# Refining a nanobody against tetratricopeptide repeat protein 12

The target is tetratricopeptide repeat protein 12 from Ditrysia.

Target sequence: MDKNAWMASVERDAAERAHDKRVRRERAQTLKTRAAKAFRRGDYSGALSCYNKALEQIKDDPTVYCDRALTNVKLKDYQKVFPDCETALRLNEKSYKARIYKAKAHKELEEIDKYEESRKELEEIFPQHKELTDYFLNKKEESEEEN

Starting nanobody, numbered sequentially along the chain: QVQLVESGGGLVQAGGSLRLSCAASGRTSSIAFMGWFRQAQGKEREFVATIVLPIGSTYYTNSVKGRFTISRDDATNTVYLQMNSLKPEDTAIYYCAASRNFDRVLGRDEDDYDYWGQGTQVTVSS

Here is the predicted structure of the unmutated complex.
Amino acid sequence: MDKNAWMASVERDAAERAHDKRVRRERAQTLKTRAAKAFRRGDYSGALSCYNKALEQIKDDPTVYCDRALTNVKLKDYQKVFPDCETALRLNEKSYKARIYKAKAHKELEEIDKYEESRKELEEIFPQHKELTDYFLNKKEESEEEN
Amino acid sequence: QVQLVESGGGLVQAGGSLRLSCAASGRTSSIAFMGWFRQAQGKEREFVATIVLPIGSTYYTNSVKGRFTISRDDATNTVYLQMNSLKPEDTAIYYCAASRNFDRVLGRDEDDYDYWGQGTQVTVSS
Repeated sequence: MDKNAWMASVERDAAERAHDKRVRRERAQTLKTRAAKAFRRGDYSGALSCYNKALEQIKDDPTVYCDRALTNVKLKDYQKVFPDCETALRLNEKSYKARIYKAKAHKELEEIDKYEESRKELEEIFPQHKELTDYFLNKKEESEEEN
Repeated sequence: QVQLVESGGGLVQAGGSLRLSCAASGRTSSIAFMGWFRQAQGKEREFVATIVLPIGSTYYTNSVKGRFTISRDDATNTVYLQMNSLKPEDTAIYYCAASRNFDRVLGRDEDDYDYWGQGTQVTVSS
């Protein structure tokens, strides 16, 4: 392969990888949007299915792990919240959503020591969000229902 | 069930100021947060600012911190975006958005919002 043919092949391969990545990201975005719509109408099982499919397409978006974690909070599957929050934190250690959903799950599982530890971490890392943190964690489950 | 109407857009010189308004009507008692997004020609819509209505906390994208202020009239479910020190890069269609459900804690993603206005054009000339 002469030098010019080799360079053209390298450029074509790079273009194909970029295209494939764009396609997967676009498909994941479509699934995220569908999941959000299902979530808003209270179809949490449908939302969960769509988030699972989105994570088959891309694995480096901490926001999708946070959205799946919240979906499991709504499904009251609190044990499933932790792996998603941990993955989101590995991808973005300063994820406020991952930390507050983790704290919420500890509270709902009545794991008081872990809840208090998580709440203290939230106040230390996000003192600017203290009012929001207190509001979200202290509101009642029935106040989260529509009506 | 909630309608959002933006106003206050227009043409302004760089360095100038503009105030956008977003009036919410309909079933507004359950609105948890309201925010502003913008879309420049040929670009994806991006987060600008949000206010969490029960507590008044505000959040901004980095490029507008110190120049833009989101606020609320407590009496009227109207949210304002005061835009100071405007730059040509701020040229965009500005959309108001609202969410009923507080389950999504920070409203930086479009998917966090249930209701959208039709948009108002802001053009900043050099």

All structures and outcomes here come from computer predictions of the interface, not from measurements.

## CDR2 and the base of CDR3

Problem: The binder's I55, in CDR2, rests against the target's E131, L132 and Y135. What does I55V do?

Solution: The replacement is predicted to be tolerated, with no clear gain, so the starting sequence remains the working design. Valine still meets E131 and Y135 but loses L132, a contact that appears dispensable here.

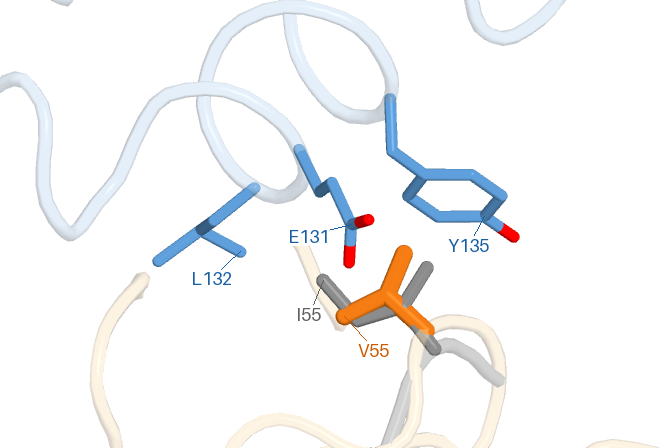
I55V beside target E131, L132 and Y135, with the old side chain gray, the new one orange and target residues blue. Dashes in these pictures mark polar contacts in a single prediction; a bond that most other predictions lack is treated as absent in the text.

Problem: In CDR3, D111 touches target A36 and makes a backbone hydrogen bond with R40, while D112 forms a salt bridge with target K97. How does D111T+D112E fare?

Solution: The pair underperforms in silico and is dropped. The binder can no longer be placed confidently, so contacts cannot explain the loss, and either replacement could be responsible.

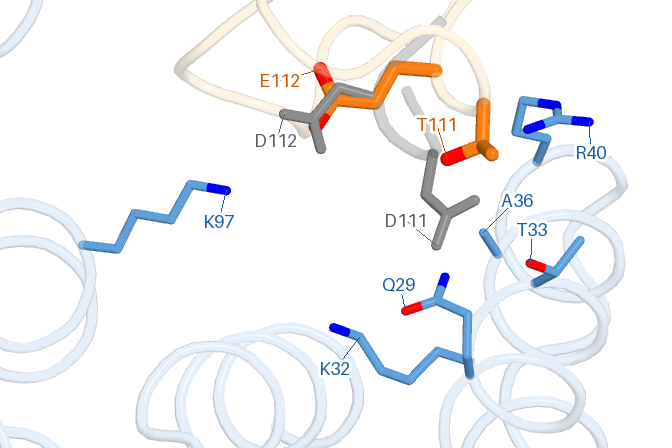
D111T+D112E near target T33, A36, R40 and K97.

Problem: Back at I55, which lies against target E131, L132 and Y135, what happens with I55W?

Solution: Predicted affinity decreases sharply, and isoleucine stays. No reliable binding arrangement emerges. Since the smaller valine is tolerated, tryptophan may simply be too bulky.

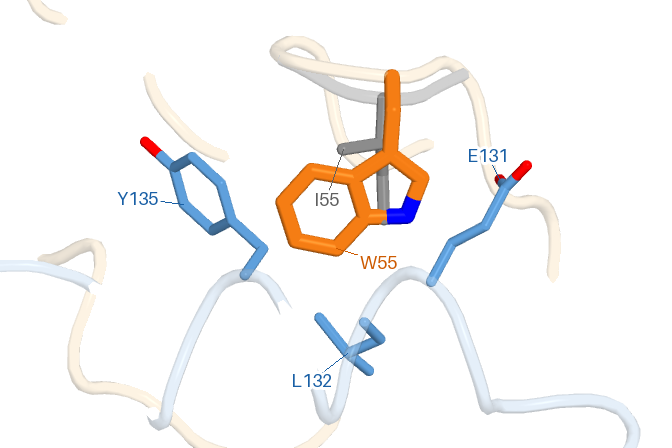
I55W, laid onto the earlier design's pose, with target E131, L132 and Y135.

## Around the target's K74 and L132

Problem: The binder's D103 touches target F39 and L70, pairs with K74, makes a backbone hydrogen bond with Y101 and sits near the similarly charged E144. What does D103E change?

Solution: The modelled interface improves, and E103 joins the working design. It keeps the K74 salt bridge, the backbone bond and L70, trades F39 for target F136, and is no longer close to E144. Binder Y59 also picks up target L132. The extra methylene probably lets the acid pair with K74 from a more comfortable position.

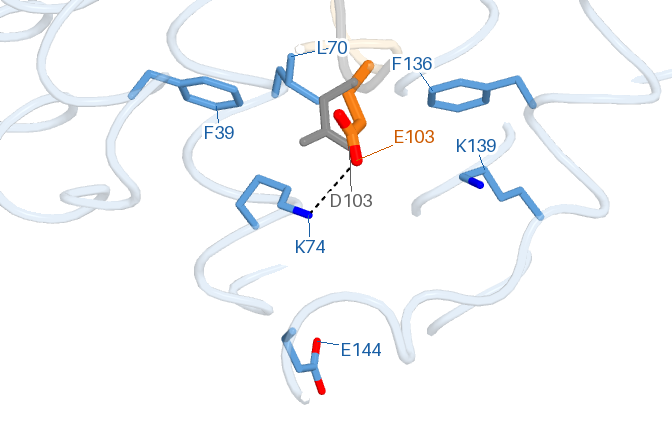
D103E among target F39, L70, K74, F136 and E144.

Problem: V52, in CDR2, only grazes target L132. How does V52W compare?

Solution: It scores below the working design and is set aside. Tryptophan presses against target L132 and Y135, but binder F102 loses L132 and F136 while gaining K139. The large ring may win its contacts by displacing a neighbour.

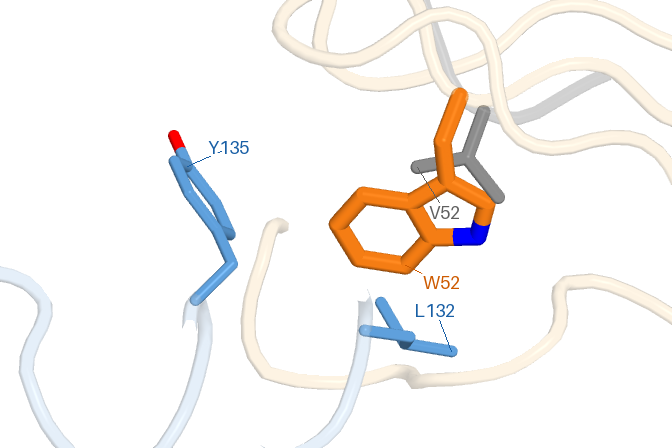
V52W beside target L132 and Y135.

## Polar and nonpolar contacts along the loops

Problem: In the working design, D111 hydrogen-bonds to target T33, touches A36 and makes a backbone bond with R40. What follows from D111N?

Solution: Predicted affinity increases, so N111 is carried forward. The A36 and R40 contacts persist, the T33 bond disappears, and binder F102 gains target K139. These contacts do not clearly explain the gain, though the site may prefer a neutral group of aspartate's shape.

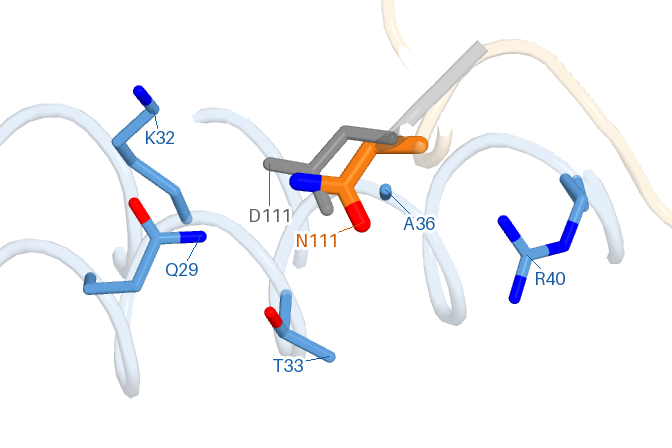
D111N near target K32, T33, A36 and R40.

Problem: Binder I55 meets target E131, L132 and Y135, while binder E103 engages L70, K74, Y101 and F136. What is the effect of I55N+E103M?

Solution: The combination is predicted to be severely damaging and is discarded. The model finds no dependable placement for the binder. Asparagine puts a polar group on a largely greasy patch, and methionine cannot form the K74 salt bridge. Either could matter, and this round cannot separate them.

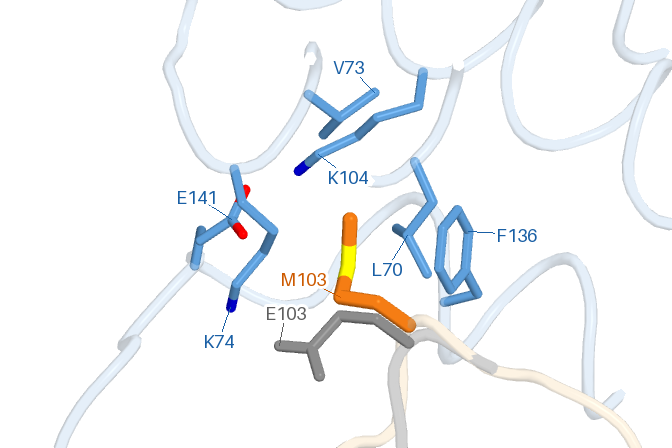
The E103M replacement, with target L70, K74, F136 and E141.

## The middle of CDR3

Problem: Binder R104 forms a salt bridge with target D67, and its neighbour V105 touches target Y96, K97 and F136. How does R104Y+V105L perform?

Solution: It outperforms the working design in silico, and both replacements are kept. Y104 gives up the salt bridge, lies against target F39 and L70, and makes a backbone hydrogen bond with K97. L105 nestles among target Y96, I100, Y101, L132 and F136. Broader hydrophobic packing plausibly outweighs the lost charge pair and a few contacts shed elsewhere, although neither replacement can claim the credit alone.

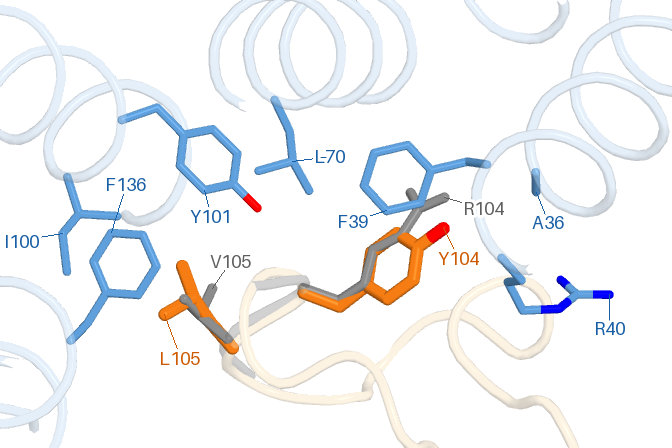
R104Y+V105L among target F39, L70, I100, Y101 and F136.

Problem: The binder's N101 makes only glancing contact with target F39 and R40. What does N101I do?

Solution: Predicted affinity is essentially unchanged, so the working design keeps asparagine. Isoleucine does settle against F39 and R40, which shows that added contact need not bring a computed benefit.

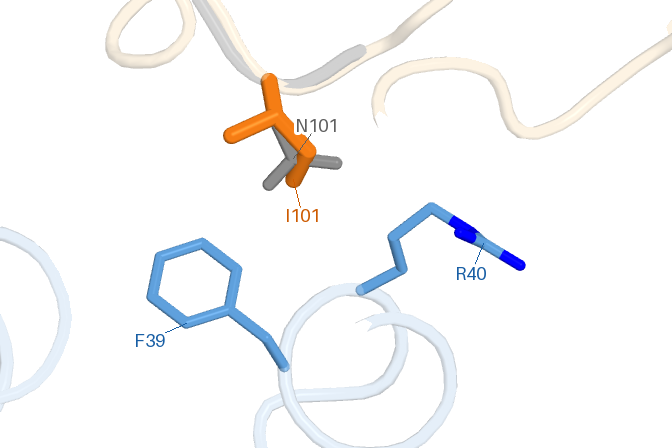
N101I beside target F39 and R40.

Problem: Binder Y104 rests on target F39 and L70, with a backbone bond to K97. What happens with Y104M?

Solution: The modelled interface deteriorates, and tyrosine stays. Methionine holds on to F39 and the backbone bond but loses L70, and binder D109 loses its salt bridge with target K32. A broad, rigid ring seems to span this surface better than a flexible chain.

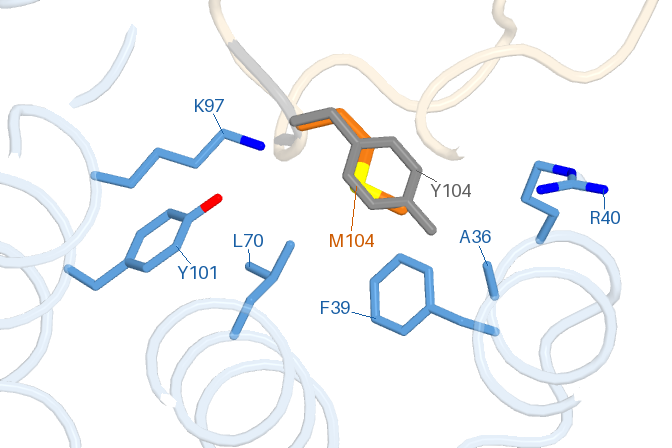
Y104M with target F39, L70, K97 and Y101.

## CDR1 and the patch around target Y135

Problem: R27, in CDR1, has no consistent contact with the target. Does R27Y make a difference?

Solution: The variant scores about level with the working design and is not adopted. Tyrosine finds no lasting partner either, probably because the position lies outside the interface.

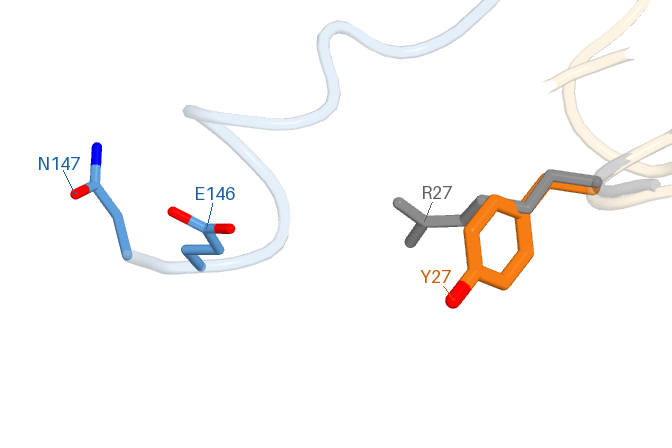
R27Y with target E146 and N147.

Problem: The binder's F102 sits against target L132, Y135 and F136. How does F102W fare?

Solution: This replacement is predicted to be damaging and is left behind. Tryptophan retains Y135 and F136 but not L132, while binder D114 gains packing against target R40. The contacts alone do not settle the cause, but the double ring may fit this patch awkwardly.

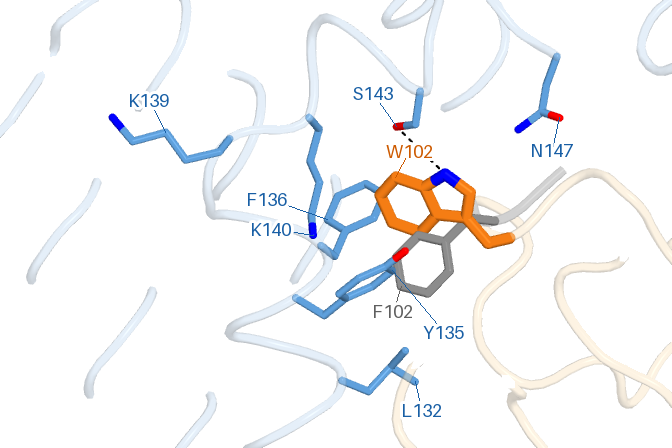
F102W beside target L132, Y135, F136 and K139.

Problem: With binder F102 on target L132, Y135 and F136, and binder Y104 on F39, L70 and K97, what does F102V+Y104M do?

Solution: Predicted affinity decreases, and neither replacement is kept. V102 touches only target Y135 and K139, and M104 again misses L70. Losing both rings probably thins the packing, but Y104M already underperforms alone, so valine's share is uncertain.

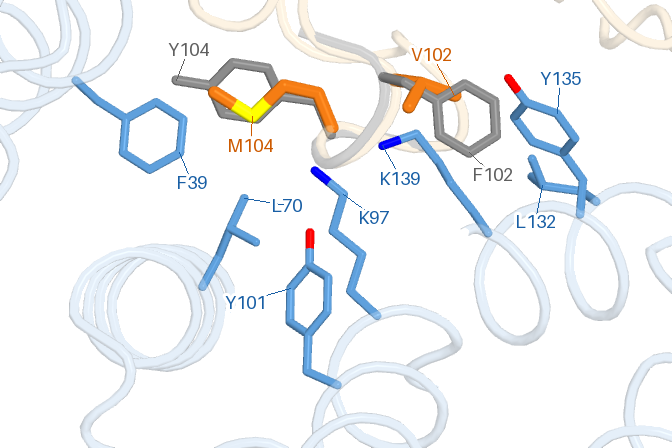
F102V+Y104M among target F39, L70, L132, Y135 and K139.

Problem: Binder R27 still has no steady partner on the target. What about R27H?

Solution: Histidine is predicted to be tolerated without benefit, so arginine remains. It makes no stable contact itself. A hydrogen bond appears between binder R100 and the backbone of target R40, apparently to little effect.

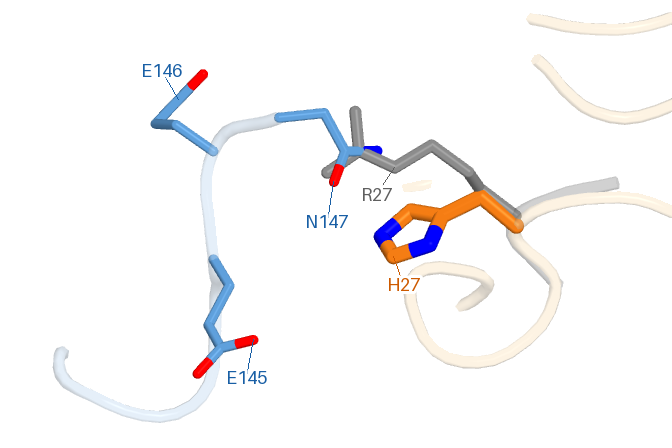
R27H with target E145, E146 and N147.

Problem: Binder N101 brushes target F39 and R40, while its neighbour F102 lies on target L132, Y135 and F136. What comes of N101I+F102Y?

Solution: The pair is predicted to be advantageous and enters the working design. I101 leans on target F39 and R40, and Y102 keeps Y135 and F136 while exchanging L132 for K139. Nearby, binder E103, L105 and L106 gain packing against target K74, K97 and H129 respectively, though Y104 loses its backbone bond. Since N101I alone changes little, the gain likely comes from tyrosine or from the two together. Tyrosine preserves the single ring and adds a polar tip that may suit the neighbouring lysine.

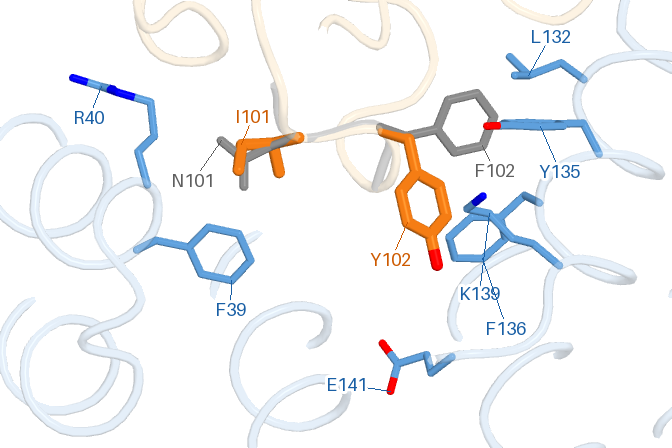
N101I+F102Y with target F39, R40, Y135, F136 and K139.

## The whole interface

The best design overall carries N101I+F102Y+D103E+R104Y+V105L+D111N. It scores far above the starting nanobody, and its interface is confidently predicted.

Final sequence: QVQLVESGGGLVQAGGSLRLSCAASGRTSSIAFMGWFRQAQGKEREFVATIVLPIGSTYYTNSVKGRFTISRDDATNTVYLQMNSLKPEDTAIYYCAASRIYEYLLGRDENDYDYWGQGTQVTVSS

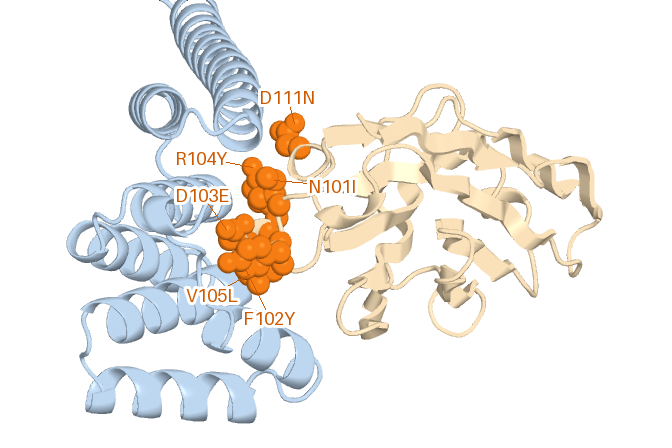
The final complex, with the target pale blue, the binder pale orange and side chains that differ from the start as orange spheres.

The predictions favor a largely hydrophobic CDR3 stretch with a well-placed acid. That means a single aromatic ring at binder position 102 against target Y135 and F136, glutamate at 103 to pair with K74, and tyrosine at 104 across F39 and L70. Leucine at 105, reaching target Y96 and I100, and isoleucine at 101, on F39 and R40, fit this pattern, though each is favored only as part of a pair.

Around that core, the models prefer neutral asparagine to aspartate at binder position 111, while D109 and D114 pair with target K32 and R40. In CDR2, they favor compact, branched hydrophobic residues at 52 and 55. Position 27 appears indifferent to the replacements tried.

The predictions argue against tryptophan at 52, 55 or 102 and methionine at 104. They also disfavor D111T+D112E and, most strongly of the pairs, I55N+E103M, without revealing which member of each does the harm.